Scientist: The target is a bacterial protein-tyrosine-phosphatase, and the binder is a helical minibinder of 82 residues.

Target sequence: MSYRNILFICHANTSRSIIAEALLKKMIAERALHDHLSVESGGIAAYARDGALVSMDARLVLRDEGIHIAPESVSTDLKRNRHMVADADLILAMTQEQVRMIRDAFPEADGKAVFTLKEFAGGQGDIEDPAGRDEDFFAACRDEIKRCLEQAIERLAPR

Starting binder: SELDRQIAGLKALGQKILALGKPHEDLERKFTAQARQIVVEYASLENRSRFRTALARFEATGDFESYFNTIMKIAERIRRAN

The two are predicted to dock like this:
């Protein structure tokens, strides 16, 4: 199966899905895959909103990877941006709960490929919410996401 | 220096917000975004912790003047360390 439009989701779209989006965009750039893949992210929780600032801790762990998020970068609420779900070919959640949430609340996801990132990378389990945890926990979360994406990119690259 | 320019811009924005005499959510968000950029680029662990505390207090109280004053103290600590 060939995927083109990839949507990462998490609860608020201020940390995990931002880290995943940024890392995959960097991997796409490194492999010259811009013509084949597009990447977005959004929040799915009831409390998700448009316009929340990206977490400082997410910015710090991405800066360590050479990625600089614009100071004004903000979250996207998928409940207010359903076209992003409709346009996606592959939806990658951080947790099984988020897979259930998008299936239950977003008819736009019906019939689409929806997995956790760890499942898509050939593993199992959830990527734990780093919110409120220390900088070391955020770095470990980034490293876990990065490992998953390094495995996932082989399934995303064209033949 | 670029840090000096960023601190001056941050101060000017904060003073503009205070001069409005009432809350302005979009400008306060921009102030926080500019402060965060300085902290991410230049701050030690200790100054990042001070910033987190200042922001949490502002989010709980809505007291922008106290927040502005605290942020400018943190920015000066960052400047002296760099």
């Amino acid at each position: 199966m060939s995927y083109r439009n990839i949507l990462f989701i998490c609860h608020a779209n201020t940390s995990r899905s931002i880290i995943a989006e940024a890392l995959l965009k960097k991997m796409i750039a490194e492999r010259a895959l811009h013509d084949h893949l597009s990447v977005e992210s959004g929040g799915i929780a009831a409390y998700a909103r448009d316009g929340a600032l990206v977490s400082m801790d997410a910015r710090l762990v991405l800066r360590d990877e050479g990625i600089h998020i614009a100071p004004e970068s903000v979250s996207t609420d998928l409940k207010r941006n359903r076209h992003m779900v409709a346009d996606a070919d592959l939806i990658l959640a951080m947790t099984q709960e988020q897979v259930r949430m998008i299936r239950d609340a977003f008819p736009e996801a019906d019939g689409k490929a929806v997995f956790t990132l760890k499942e898509f990378a050939g593993g199992q389990g959830d990527i734990e919410d780093p919110a409120g945890r220390d900088e070391d926990f955020f770095a470990a979360c980034r490293d876990e996401i990065k490992r998953c994406l390094e495995q996932a990119i082989e399934r995303l690259a064209p033949r | 220096s670029e840090l000096d320019r960023q601190i001056a811009g941050l101060k000017a924005l904060g003073q503009k917000i205070l001069a409005l005499g009432k809350p302005h959510e979009d400008l306060e968000r921009k102030f926080t975004a500019q402060a965060r950029q300085i902290v991410v680029e230049y701050a030690s662990l200790e100054n990042r912790s001070r910033f987190r505390t200042a922001l949490a207090r502002f989010e709980a109280t809505g007291d922008f003047e106290s927040y502005f004053n605290t942020i400018m103290k943190i920015a000066e600590r960052i400047r002296r360390a760099n």

Where do they meet?

Colleague: The binder's second and third helices lie against a target patch that includes loop residue Leu53 and helical residues Met56, Asp57, Arg59, Leu60, Arg63 and Glu135. Nothing here is measured: structures and binding effects alike are computational predictions.

Scientist: Each mutant is compared with the parent sequence, the best binder so far. Is p.Phe51Trp an improvement?

Colleague: No, it's a predicted step backward. The binder's Phe51, in helix 3, rests against target Met56, and the mutant has no reliable pose. The larger ring may not fit there.

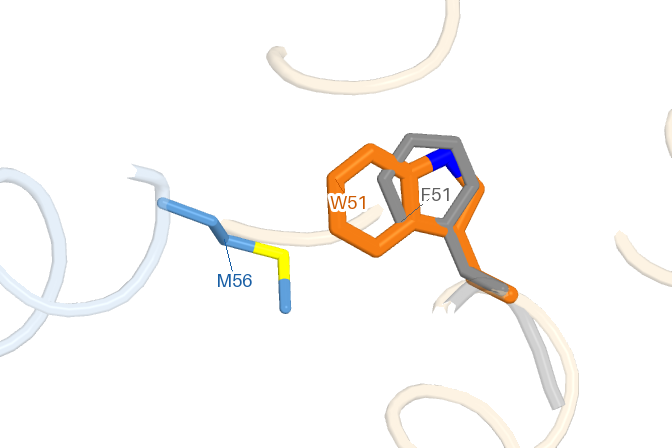
The p.Phe51Trp change on the parent's pose near Met56, with the old side chain gray, the new one orange and target residues blue. The close-ups each come from a single predicted structure, whose polar contacts are dashed; the discussion ignores those that don't recur across predictions.

Scientist: Do p.Gln37Ser and p.Val40Asp together raise binding?

Colleague: They don't; they lower predicted binding. In helix 2, Gln37 touches target Pro71, while Val40 lies against target Met56, Arg59 and Leu60. The mutant can't be placed with confidence. Burying a charge beside greasy side chains could be costly, but either change may be responsible.

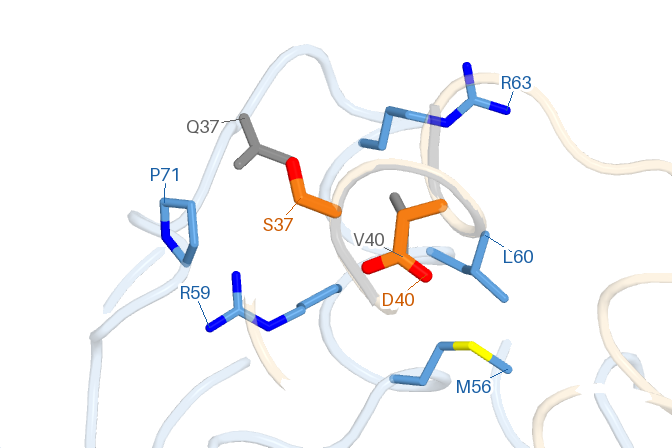
The p.Gln37Ser and p.Val40Asp changes on the parent's pose, with target Met56, Arg59, Leu60, Arg63 and Pro71.

Scientist: Is binding impaired by p.Glu41Gln?

Colleague: Yes, impaired, according to the prediction. The binder's Glu41 only grazes target Arg63 and His68, yet with glutamine the pose becomes uncertain. Perhaps its negative charge helps near the arginine.

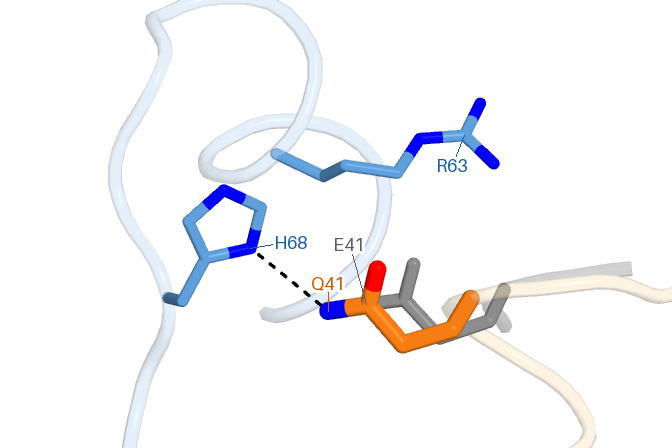
The p.Glu41Gln change with target Arg63 and His68.

Scientist: Does the p.Thr32Val mutant bind less well than the parent sequence?

Colleague: Yes, it's expected to bind less well. Thr32, in helix 2, leans on target Leu53, and valine gives no dependable pose. A similarly shaped, greasier residue ought to suit leucine, so the contacts don't explain this.

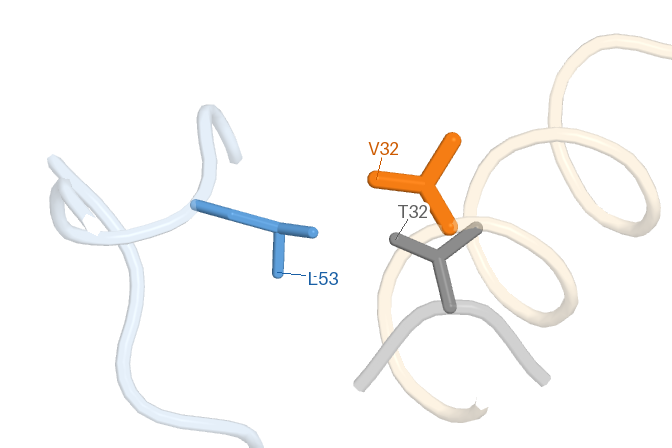
The p.Thr32Val change with target Leu53.

Scientist: How would binding shift with p.Val39Ile?

Colleague: Predicted binding would hardly shift. The binder's Val39 just brushes target Met56, whereas isoleucine settles against it. But binder Arg36 loses target Met56 and Arg59, and binder Val40 loses Met56, so the effects may cancel. The parent sequence stays.

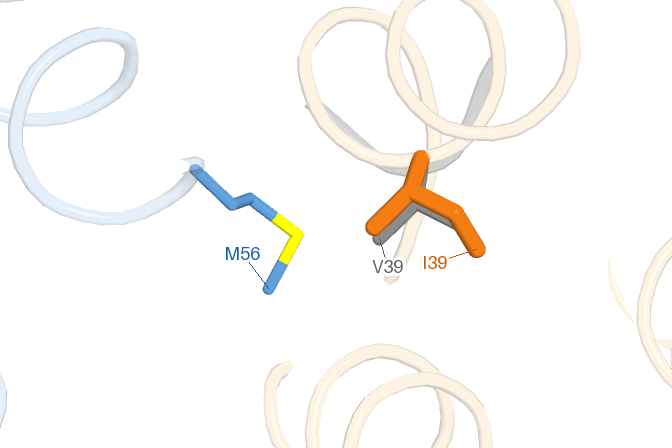
The p.Val39Ile change with target Met56.

Scientist: Is p.Arg36Asn an improvement?

Colleague: Yes, a predicted improvement, and it becomes the parent sequence. Arg36, in helix 2, spans target Leu53, Met56 and Arg59; asparagine keeps only Met56. Elsewhere, binder Ala33 gains target Leu53 and binder Leu45 gains target Glu135, though Val40 loses Met56. Removing a positive charge beside the target's Arg59 may let the helices seat better.

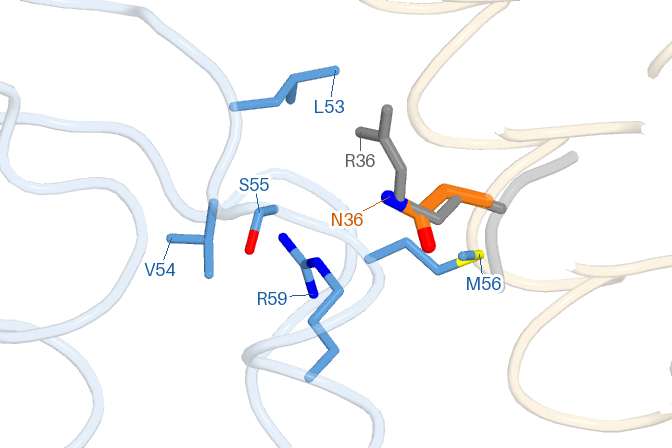
The p.Arg36Asn change with target Leu53, Met56 and Arg59.

Scientist: Does p.Tyr67Phe raise binding?

Colleague: It doesn't; computed binding is flat, so the change isn't kept. Neither ring, in the binder's helix 4, makes lasting contact with the target, which is probably why the hydroxyl matters little.

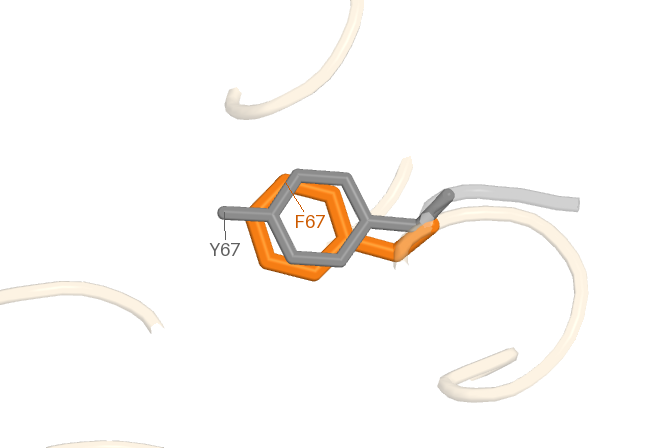
The p.Tyr67Phe change, with no target residue close enough to draw.

Scientist: Is binding impaired by p.Val40Ile?

Colleague: Not at all; it's predicted to be enhanced, and the change is carried forward. In this parent, Val40 packs only against target Arg59. Isoleucine also reaches Met56, Leu60 and Arg63, with a backbone hydrogen bond to Arg63. Its extra carbon seems to fill space among the hydrophobic side chains and arginine stems.

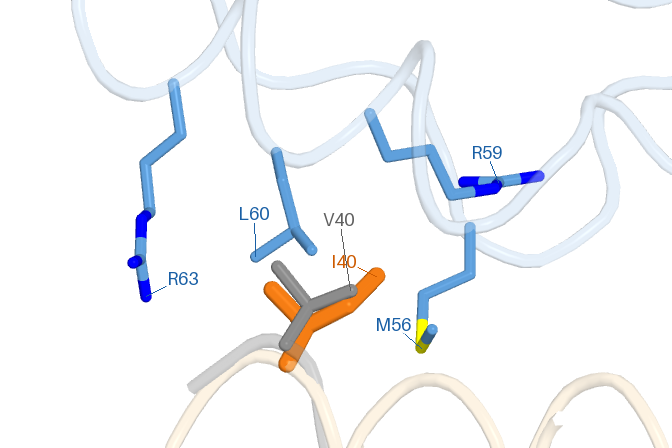
The p.Val40Ile change with target Met56, Arg59, Leu60 and Arg63.

Scientist: Does the p.Arg48Leu mutant bind less well?

Colleague: Yes, far less well in the prediction, with no trustworthy pose. Arg48, in helix 3, lies along target Met56 and Leu60 and forms a salt bridge with Glu135. Leucine is greasy but lacks the reach and charge, which probably both count.

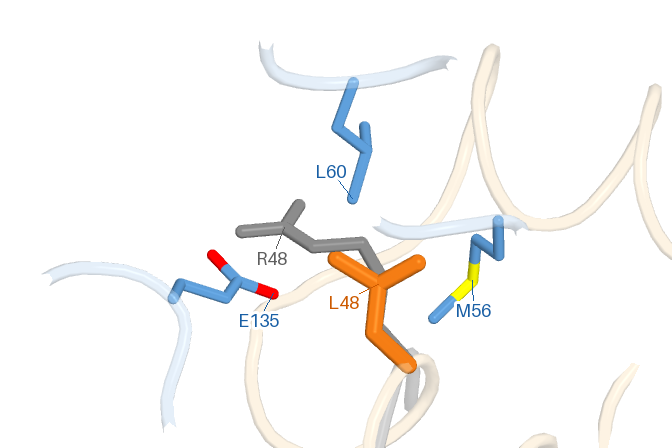
The p.Arg48Leu change on the parent's pose, with target Met56, Leu60 and Glu135.

Scientist: How would binding shift with p.Arg29Tyr plus p.Arg48Gln?

Colleague: It's predicted to weaken greatly, and the placement is again uncertain. In the parent, Arg29 of helix 2 rests on target Leu53. Glutamine can't reproduce Arg48's salt bridge to target Glu135, a plausible cause, but the tyrosine may contribute.

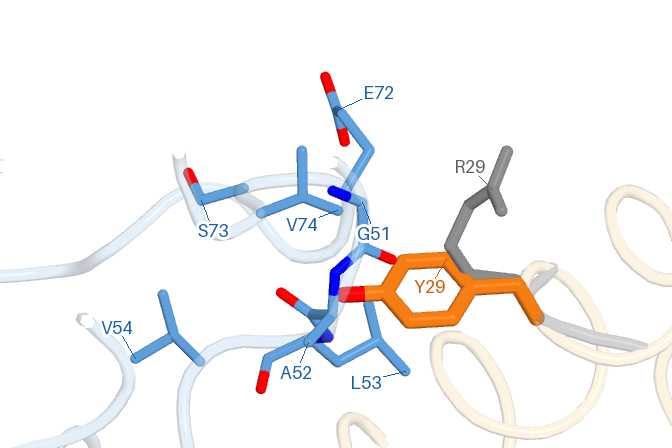
The p.Arg29Tyr change on the parent's pose, with target Gly51, Leu53 and Val74.

Scientist: Is p.Leu45Gln with p.Arg48Lys an improvement?

Colleague: No, it's a predicted step backward. Binder position 45 trades packing against target Glu135 for a hydrogen bond. Lysine keeps target Leu60 and the Glu135 salt bridge but loses Met56, and binder Arg52 loses its own Glu135 bridge. New contacts, from binder Arg29 to target Gly51 and binder Glu41 to target Arg63, evidently don't compensate. Charge alone may not suffice at 48, though the changes can't be separated.

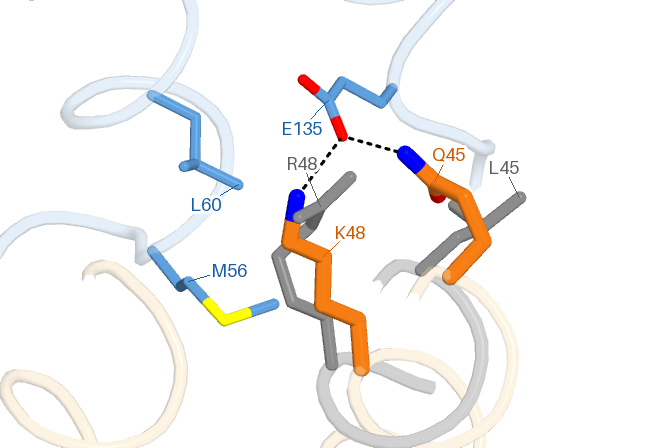
The p.Leu45Gln and p.Arg48Lys changes with target Met56, Leu60 and Glu135.

Scientist: Does p.Glu41Leu raise binding?

Colleague: It doesn't; it lowers predicted binding sharply. The glutamate's faint contact with target Arg63 disappears and the binder shifts position. So slight a contact hardly explains the drop, but, as with glutamine, lost charge attraction might.

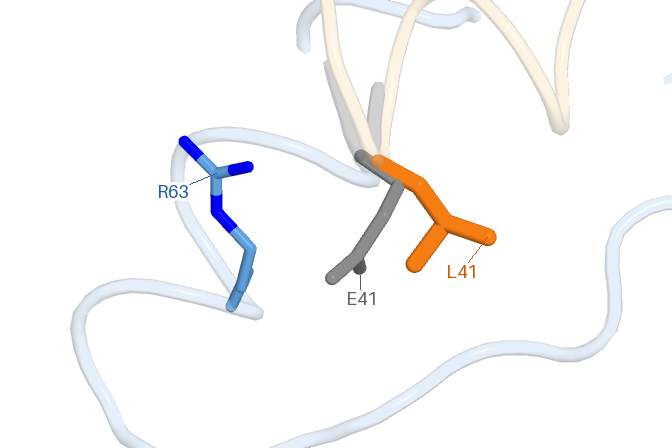
The p.Glu41Leu change with target Arg63.

Scientist: Is binding impaired by p.Thr32Ile?

Colleague: No, it's preserved in the model, and the parent sequence stays. Isoleucine touches target Leu53 as threonine does. Binder Gln37 gains a hydrogen bond to target Arg59, while binder Arg48 loses target Met56. The hydroxyl therefore seems dispensable here, leaving valine's result in an earlier parent unexplained.

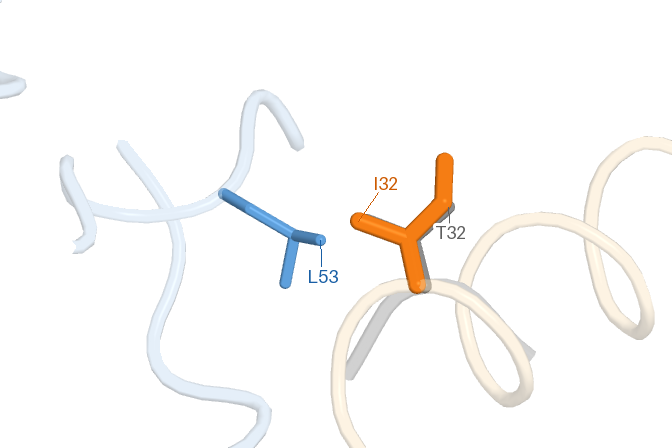
The p.Thr32Ile change with target Leu53.

Scientist: Does the mutant with p.Asp4Glu and p.Asn36Met bind less well?

Colleague: No, it's predicted to bind far better, and it becomes the parent sequence. Methionine at binder position 36 covers target Leu53 as well as Met56, and binder Arg52 now also packs against target Glu135. A flexible, uncharged, greasy chain should suit that surface. Position 4, in helix 1, has no stable target contact either way, so methionine is the likelier cause, although it isn't tested alone.

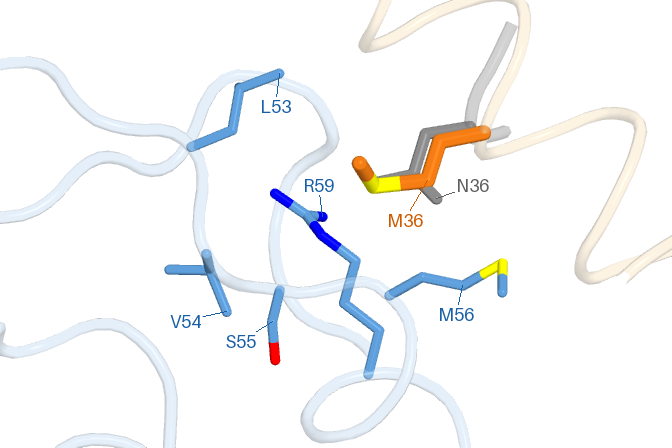
The p.Asn36Met change with target Leu53, Met56 and Arg59.

Scientist: How would binding shift with p.Arg29Leu and p.Glu41Trp?

Colleague: It would likely weaken, the prediction says. Leucine keeps target Leu53 and adds Val74. In this parent, Glu41 forms a salt bridge with target Arg63; tryptophan instead lies against Arg63 and His68, and binder Ile40 loses its packing on Arg63. Losing the charge fits the other mutants at 41, but leucine's share is unknown.

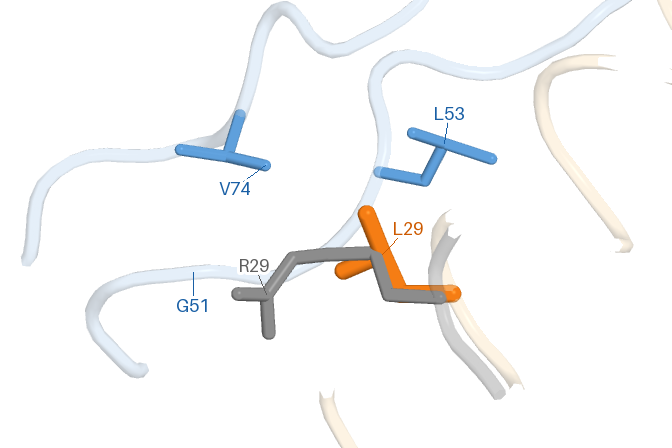
The p.Arg29Leu change with target Gly51, Leu53 and Val74.

Scientist: Is p.Leu45Val an improvement?

Colleague: No, it's on par in predicted binding and isn't kept. Leu45, in helix 3, sits against target Glu135, which the shorter valine scarcely reaches. That contact appears to contribute little.

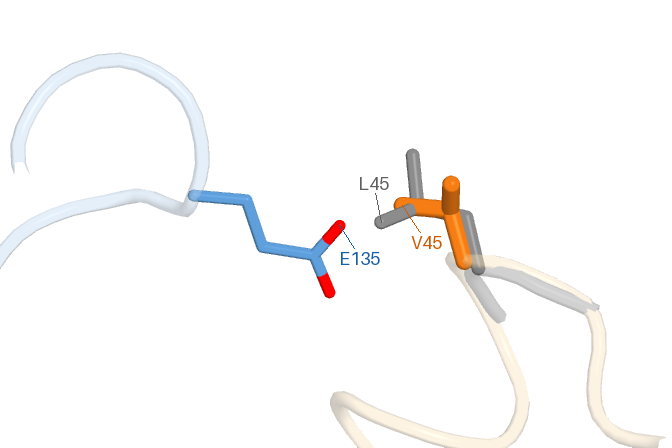
The p.Leu45Val change with target Glu135.

Scientist: Which design is best overall?

Colleague: The one carrying p.Asp4Glu, p.Arg36Met and p.Val40Ile. It's predicted to bind far better than the start, with a confidently modelled interface.

Final binder: SELERQIAGLKALGQKILALGKPHEDLERKFTAQAMQIVIEYASLENRSRFRTALARFEATGDFESYFNTIMKIAERIRRAN

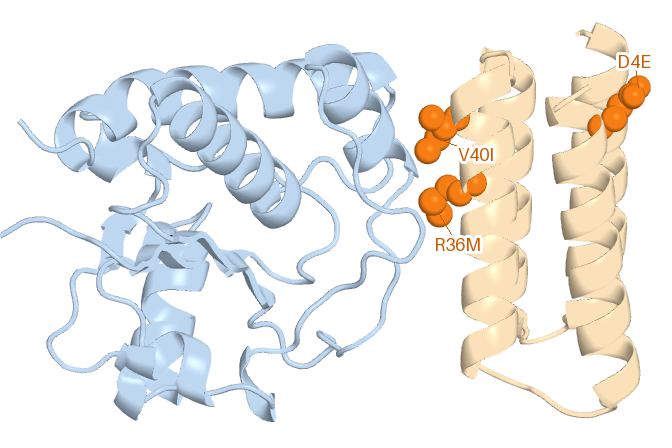
The whole final complex, with the target pale blue, the binder pale orange and side chains that differ from the start as orange spheres.

Scientist: So what does this target want from a binder?

Colleague: The predictions favor a hydrophobic center bordered by complementary charges. Over target Leu53, Met56 and Leu60, that means a flexible nonpolar residue such as methionine at binder position 36, isoleucine at 40 and phenylalanine at 51. Around these, they favor Glu41 facing target Arg63, and Arg48 supplying both packing and a salt bridge to target Glu135. The final model also pairs binder Arg52 with target Asp57 and Glu135, and binder Glu25 with target Arg49, though neither position is varied.

Isoleucine at 32 or 39, valine at 45 and phenylalanine at 67 are tolerated without predicted gain. The predictions argue against neutralizing Glu41, replacing Arg48, tryptophan at 51, valine at 32, keeping arginine at 36 and, less certainly, aspartate at 40.